# Designing a nanobody against a bacterial GIY-YIG domain protein

An arginine in a surface loop marks the binding site on this target, a bacterial GIY-YIG domain-containing protein. Several nanobody side chains gather around it, while CDR3 reaches toward a neighbouring hydrophobic patch. All structures and effects on binding here are computed by a predictive model, not measured.

Target: MEEYRYFIYILSNQSRTVFYTGVTNDLTKRVNEHRNNLTKGFTSKYNIKDLLYYEIFRDINLAIAREKQIKGGSRKKKLELIESMNKDMEDLYLKCKKSDL

Starting nanobody: QVQLVESGGGLVQAGGSLRLSCAASRSILLHYPVGWYRQAPGKQRELVADITRVGTTSYADSVKGRFTIARDNAKNTAYLQMNSLKPEDTAVYYCNALFDIFGPRDLWGQGTQVTVSS

Predicted structure:
């Protein structure tokens, strides 16, 4: 399939006190970069490495708009989104990487 | 494992309506975007409708105002309501879900035939 995929995602630190929202066309690569401190800036400074939430899009403009909406929202709204997919706030990168799907 | 099954296709007169259903065998549609594609003989498959995880919809220009995509998470089912059908809408319609973050992997149904007679 030649379908394009775009992702928005929410990362967090171990204590779940800080959330970071981003957009990418390759979620696995982007999260791995954060986990290995290959990105300089906010996420490496605060050890924000755990993937808590993501959404997949066929259209980059919808993904960008969604990212902006989530970034502009309250912490409470971010928690509601995370809980809708990931009630226990587990690191989805580790969980999905072990999946047999 | 996870399967998508389309239904609701058939033969209809021009100007008529059909509602296609896409049932998932698990609650996978809850978290992932769902698309309806169609393929007419001799043509490439085209995306006609898309719904995101949070319910934002988009449509191909050829079907805007006539087709509506919806999702019922309680039933693990997505729908394509097709109104004001034209002979040009004749195609096999496929439901698709995007679900894998480790690389492109998607789930397709077997398709349902829609035939619009003039």
């Amino acid at each position: 399939m030649e379908e394009y995929r775009y992702f928005i995602y929410i990362l967090s630190n171990q204590s779940r006190t800080v959330f970071y929202t981003g957009v990418t066309n390759d979620l696995t690569k982007r999260v791995n970069e954060h986990r290995n401190n290959l990105t300089k800036g906010f996420t490496s400074k605060y050890n924000i490495k755990d993937l808590l939430y993501y959404e997949i899009f066929r259209d980059i403009n919808l993904a960008i708009a969604r990212e902006k909406q989530i970034k502009g929202g309250s912490r409470k709204k971010k928690l509601e989104l995370i809980e809708s997919m990931n009630k226990d706030m587990e690191d989805l990168y580790l969980k999905c990487k072990k999946s047999d799907l | 494992q996870v399967q998508l099954v389309e239904s609701g296709g058939g033969l209809v007169q021009a100007g008529g309506s059909l509602r296609l259903s896409c049932a998932a065998s698990r609650s996978i549609l809850l978290h992932y975007p769902v698309g309806w594609y169609r393929q007419a003989p001799g043509k490439q498959r085209e995306l006609v409708a898309d719904i995101t995880r949070v319910g934002t919809t988009s449509y191909a220009d050829s079907v805007k105002g006539r087709f509506t995509i919806a999702r019922d998470n309680a039933k693990n089912t997505a729908y394509l309501q097709m109104n004001s059908l034209k002979p040009e809408d004749t195609a096999v319609y496929y439901c698709n879900a995007l679900f894998d973050i480790f690389g492109p992997r998607d789930l397709w149904g077997q398709g349902t035939q829609v035939t619009v007679s003039s």

Numbering is sequential along each chain, rather than by an antibody scheme. The arginine is target R58, which binder Y37, L47, D50, N96 and L98 surround. Each mutant is made from the running best, initially the starting nanobody, and compared with it.

## R53→S

Binder R53, in CDR2, hydrogen-bonds to target Y53 and S84 and packs against target Y53 and M85. What does serine do here?

The mutant is predicted to bind worse. Serine only grazes target E55, and is probably too short to reach the arginine's partners.

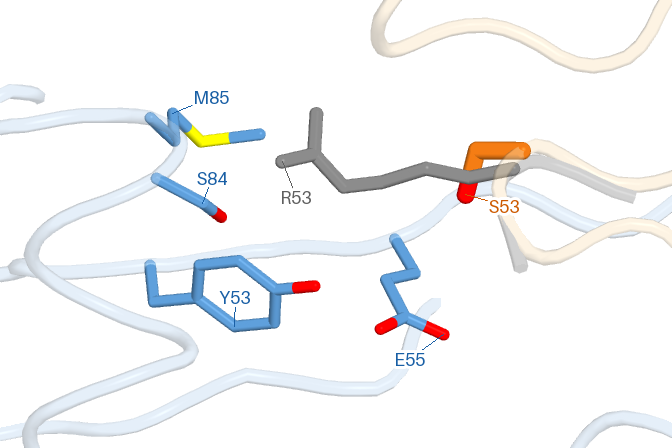
R53→S near target Y53, E55, S84 and M85, with the old side chain gray, the new one orange and target residues blue. In every panel, a dashed line is a polar contact in that particular model; only those that persist from model to model count as bonds in the text.

## N96→E

Binder N96, at the base of CDR3, hydrogen-bonds to target R58, partly through the backbone. How does glutamate compare?

It is predicted to weaken binding. Glutamate forms a salt bridge with R58 but also sits near target E3, where repulsion may outweigh that attraction.

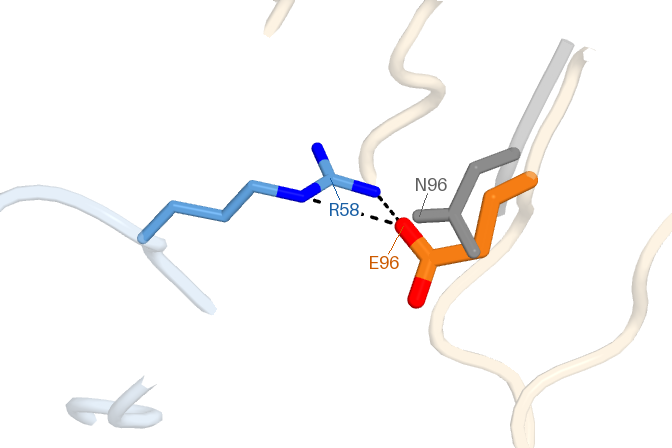
N96→E beside target R58.

## D106→F

Binder D106, in CDR3, only brushes target M1 and R5. What happens with an aromatic ring there?

Predicted binding is about the same. Phenylalanine packs against target E3, but backbone hydrogen bonds to target T28 and R5 disappear elsewhere, perhaps offsetting it. The running best stands.

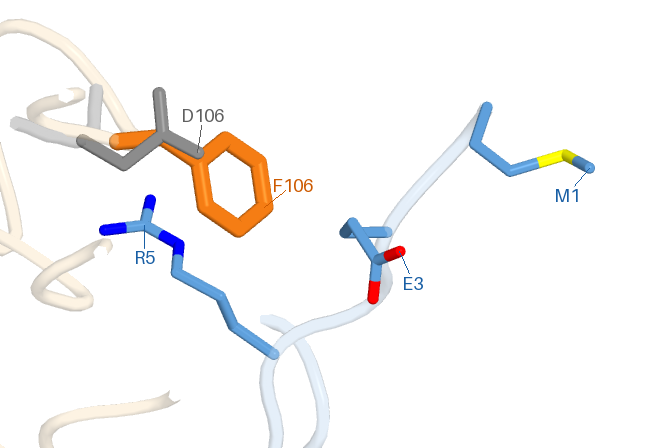
D106→F near target M1, E3 and R5.

## V34→I

Binder V34, in CDR1, makes slight contact with target R58. Does an extra carbon matter?

The prediction hardly changes, and valine stays. Isoleucine touches R58 just as lightly, so the added bulk apparently finds nothing to fill.

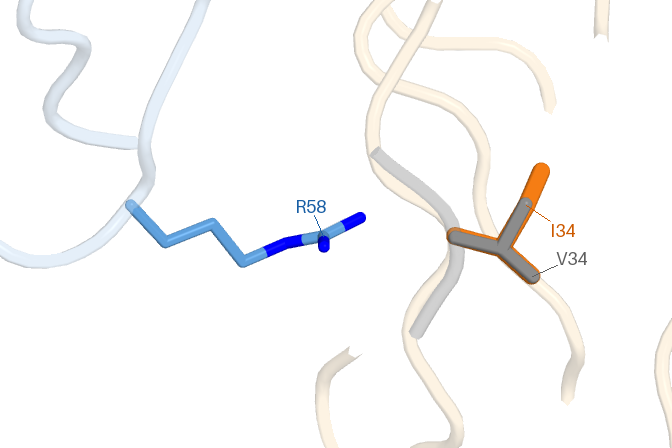
V34→I beside target R58.

## Y32→F + P33→A + F99→L

In CDR1, binder Y32 hydrogen-bonds to target Y54 and packs against it and I56, while binder P33 rests on I56. Binder F99, in CDR3, skims I56. How do these replacements fare together?

The result is a predicted loss. F32 has no stable target contact, and A33 and L99 touch only lightly. Looser packing around target Y54 and I56 may be responsible, but no single replacement can be blamed.

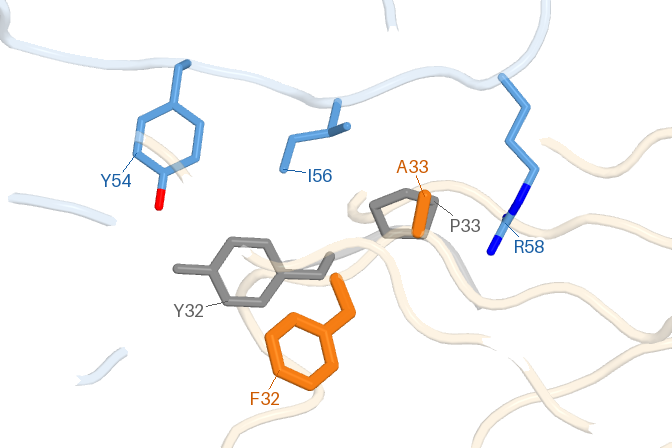
Y32→F and P33→A near target Y54, I56 and R58.

## N96→W + G103→Q + R105→I

In CDR3, binder N96 hydrogen-bonds to target R58, G103 grazes target R5, and R105 makes a backbone hydrogen bond to R5. What follows from replacing all three?

Binding is predicted to weaken, and the nanobody shifts position. W96 packs against target Y4, Q103 brushes target K97, and I105 has no steady partner. Binder positions 96 and 37 both lose their hydrogen bonds to R58, a plausible cause.

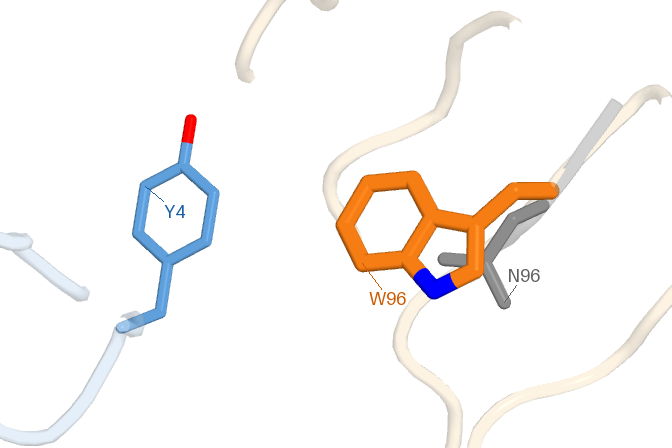
N96→W near target Y4, with the old binder laid onto the new pose.

## G103→E

Binder G103 lies at the edge of target R5. What does a negative charge do here?

It leaves predicted binding essentially unchanged and is not kept. Glutamate finds no lasting partner, suggesting that it faces solvent.

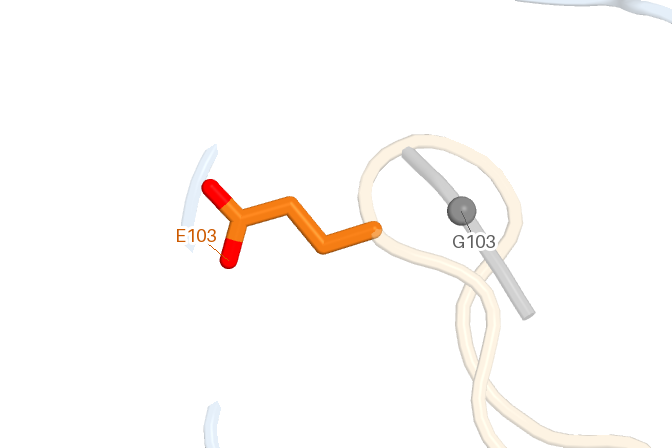
G103→E, with no target residue close enough to be drawn.

## L98→I

Binder L98, in CDR3, packs against target R5, I56 and R58. Does moving the side chain's branch matter?

The two are predicted to bind about equally, so leucine remains. Isoleucine meets the same residues, and its similar size and hydrophobicity probably let it do the same job.

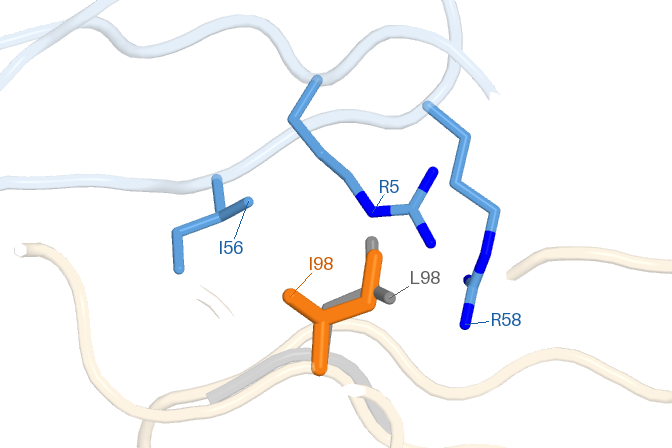
L98→I among target R5, I56 and R58.

## D100→W

Binder D100, in CDR3, has no steady contact with the target. What does tryptophan do in its place?

It is predicted to strengthen binding, and this mutant becomes the running best. W100 packs against target F7, L27, T28, L51, Y54, Y93 and C96, with a hydrogen bond to T28 and a backbone hydrogen bond to Y54. Binder I101 gives up its contacts with F7 and L27. The broad indole ring likely fills this hydrophobic pocket more completely than that isoleucine does.

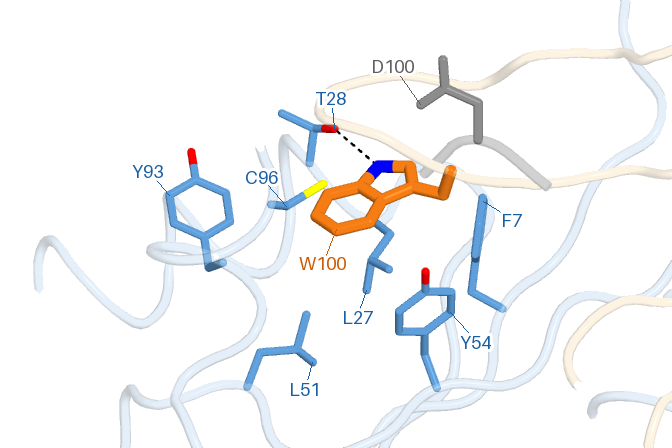
D100→W among target F7, L27, T28, L51, Y54, Y93 and C96.

## R26→K + P33→M + L107→Y

In CDR1, binder R26 brushes target D100 and binder P33 packs against target I56. Binder L107, in CDR3, has no stable contact. What is their combined effect?

The mutant is predicted to bind worse. M33 spreads across target I56, F57 and R58, while K26 and Y107 touch little or nothing. Binder Y32 loses its hold on target Y54 and I56, possibly crowded by methionine, though the replacements cannot be separated.

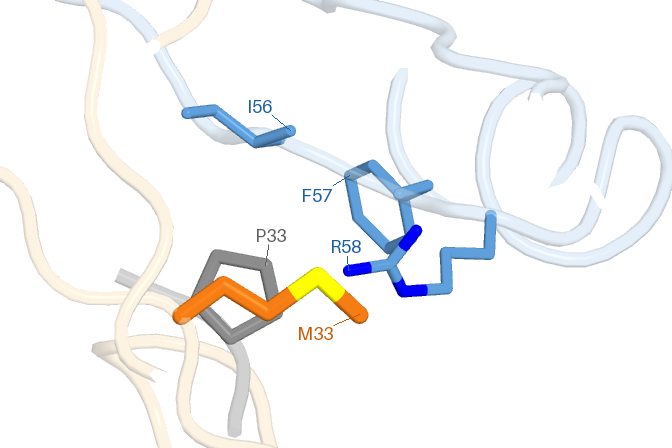
P33→M near target I56, F57 and R58.

## H31→Y + R53→Y + F99→H

Binder H31, in CDR1, rests on target M85. Binder R53 hydrogen-bonds to target Y53 and S84, and binder F99 now packs against target L101. How does this set of rings fare?

It brings a predicted loss. Y31 has no steady contact, and H99 makes a backbone hydrogen bond to target R5. The tyrosine at binder position 53 packs against target Y53, E55 and M85 without the arginine's hydrogen bonds, which may explain part of the decline.

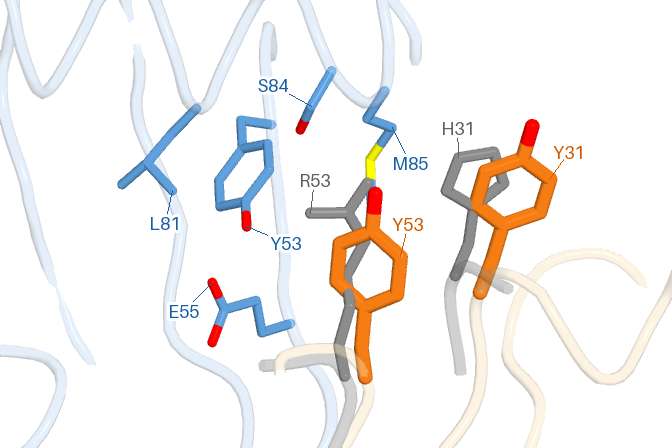
R53→Y and H31→Y near target Y53, E55, L81, S84 and M85.

## P104→L

Binder P104, in CDR3, packs against target R5 in the running best. How does leucine compare?

Leucine is predicted to bind better and joins W100 in the running best. It keeps the R5 contact and reaches target F7 and I56, probably extending the buried hydrophobic surface beside the tryptophan.

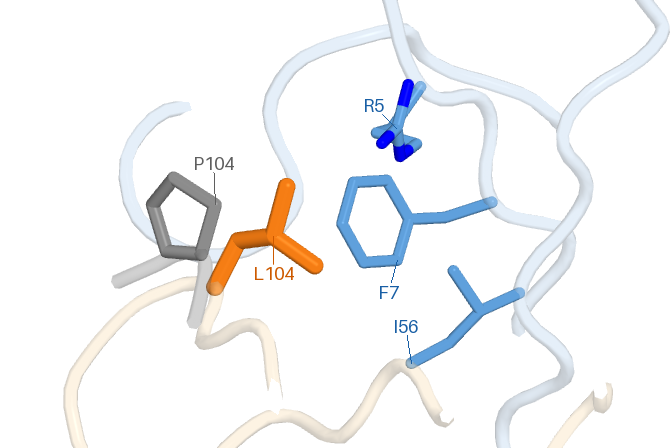
P104→L beside target R5, F7 and I56.

## P33→A

Binder P33 lies against target I56. What does alanine do on its own?

It is predicted to weaken binding. Alanine still packs against I56, so the local contacts do not explain the result. Proline may help hold this version of CDR1 in shape.

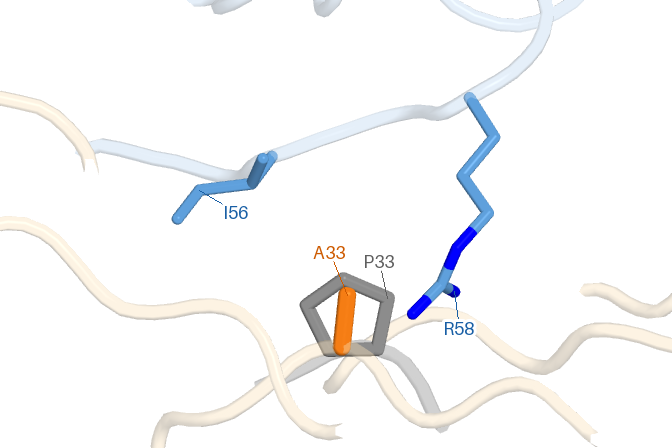
P33→A near target I56 and R58.

## D106→S

Binder D106 now forms a salt bridge with target R5. What happens without the charge?

Predicted binding stays about level, and aspartate is retained. Serine has no stable contact, suggesting that the salt bridge is worth little, as is common for exposed ion pairs.

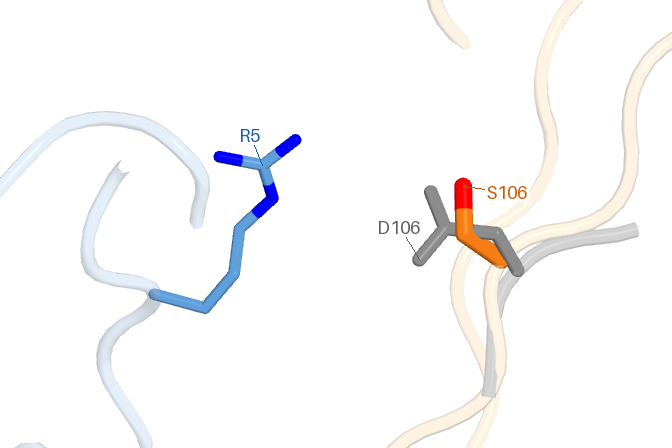
D106→S near target R5.

## R53→Y

Binder R53 hydrogen-bonds to target Y53 and S84 and packs against target Y53, E55 and M85. How does tyrosine fare alone?

The outcome is a predicted loss. Tyrosine keeps a hydrogen bond to S84 and packs against E55, but loses target Y53 and M85. Arginine's combination of reach, flexibility and hydrogen-bond donors seems to suit this spot better than either serine or tyrosine.

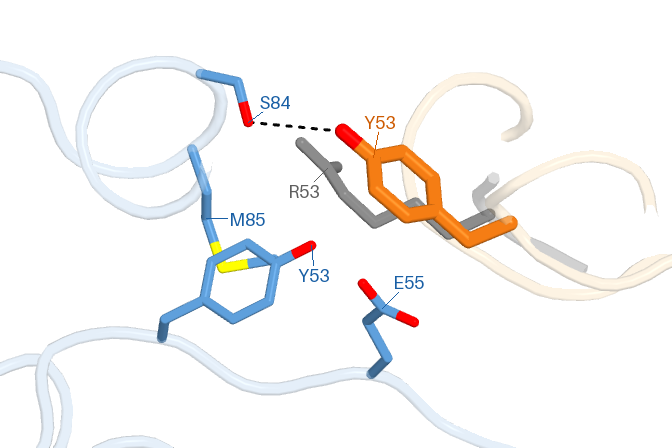
R53→Y near target Y53, E55, S84 and M85.

## L98→R

Binder L98 sits among target R5, I56 and R58. What does a long, charged side chain do there?

It is predicted to weaken binding sharply. R98 packs against target Y4 and I56, while the backbone hydrogen bonds of binder V34 and N96 to R58 vanish. A positive charge between two target arginines is probably repelled, whereas leucine and isoleucine can lie along their carbon chains.

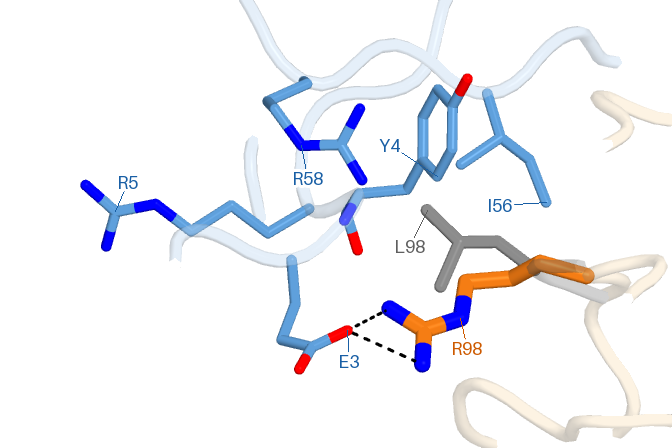
L98→R near target E3, Y4, R5, I56 and R58.

## V54→I

Binder V54, in CDR2, packs against target R66. Does a slightly larger side chain change anything?

The predicted effect is negligible, and valine stays. Isoleucine makes the same contact, apparently burying little more.

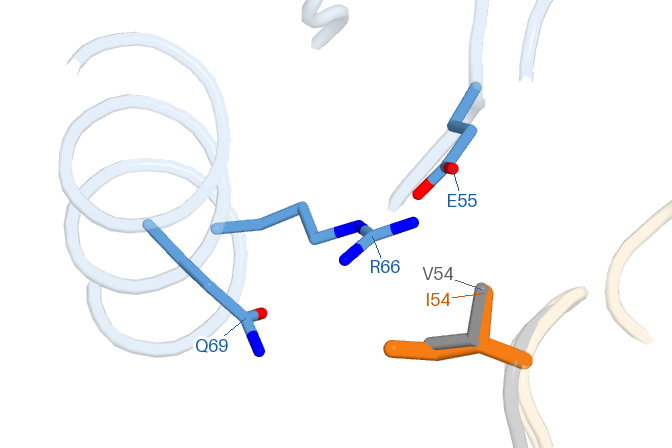
V54→I near target E55, R66 and Q69.

## Y32→A + P33→A + F102→G

Binder Y32 packs against target Y54, binder P33 against target I56, and binder F102, in CDR3, against target C96 and K97. What comes of shrinking all three?

The mutant shows a predicted gain and becomes the running best. A32 has no steady contact, A33 keeps I56 and adds a backbone hydrogen bond to target R58, and G102 makes one to target T28. Smaller residues may let the loops settle closer. Since P33→A alone is a predicted loss, the benefit belongs to the combination, with individual shares unknown.

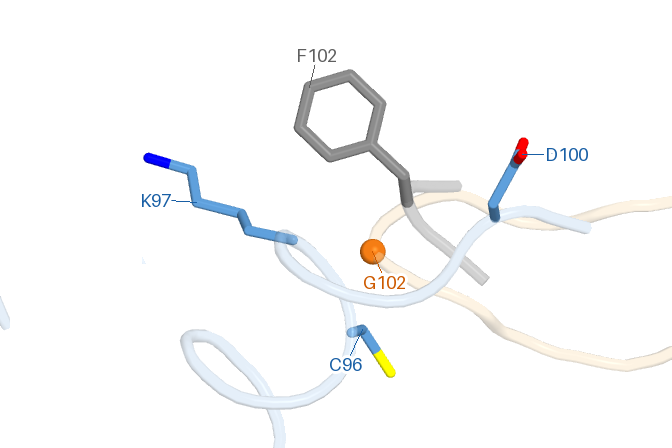
F102→G near target C96, K97 and D100.

## G35→P + R53→S + A97→L

Binder G35, in CDR1, and A97, in CDR3, both graze target R58. Binder R53 hydrogen-bonds to target Y53 and S84. How do these replacements act together?

The mutant is predicted to bind far worse. P35 packs against R58, S53 only brushes target E55 and M85, and L97 has no stable contact. Binder A33 and V34 lose their backbone hydrogen bonds to R58. R53→S is already a predicted loss alone, and disruption around R58 probably adds to it.

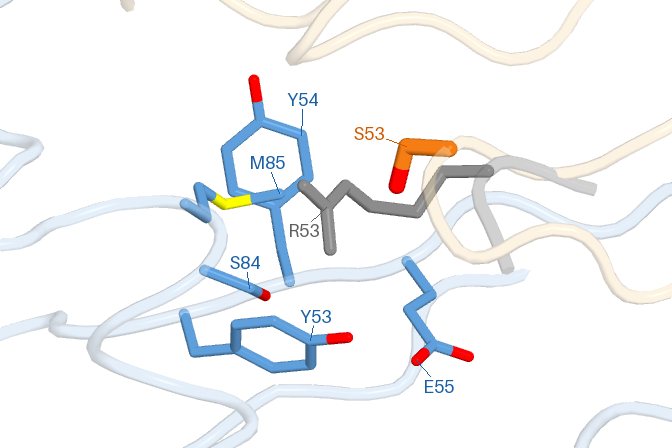
R53→S near target Y53, Y54, E55, S84 and M85.

## The resulting design

The best design overall carries Y32→A + P33→A + D100→W + F102→G + P104→L. It is predicted to bind far better than the start, with a confidently modelled interface.

Final nanobody: QVQLVESGGGLVQAGGSLRLSCAASRSILLHAAVGWYRQAPGKQRELVADITRVGTTSYADSVKGRFTIARDNAKNTAYLQMNSLKPEDTAVYYCNALFWIGGLRDLWGQGTQVTVSS

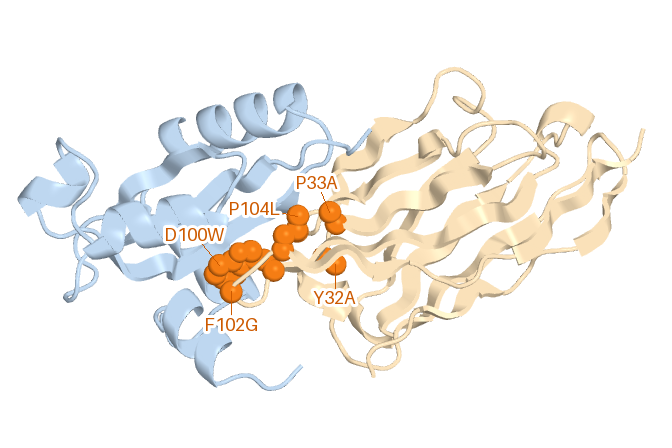
The whole final complex, with the target pale blue, the binder pale orange and side chains that differ from the start as orange spheres.

## What this target wants from a binder

The predictions favor a large aromatic residue, tryptophan, at binder position 100 to fill the pocket lined by target F7, L27, L51, Y54, Y93 and C96. They also favor leucine at binder 104, against target R5 and F7, and arginine at binder 53, reaching target Y53 and S84.

Around target R58, the favored design keeps binder Y37, D50 and neutral N96, with backbone hydrogen bonds from binder positions 33, 34 and 96. Binder position 98 suits an aliphatic side chain, leucine or isoleucine. Small residues at binder 32, 33 and 102 are favored as a set, while the single replacements tried at 34, 54, 103 and 106 matter little.

The predictions argue against a positive charge at binder 98, glutamate at 96, serine or tyrosine at 53, and changes that break the hydrogen bonds around target R58.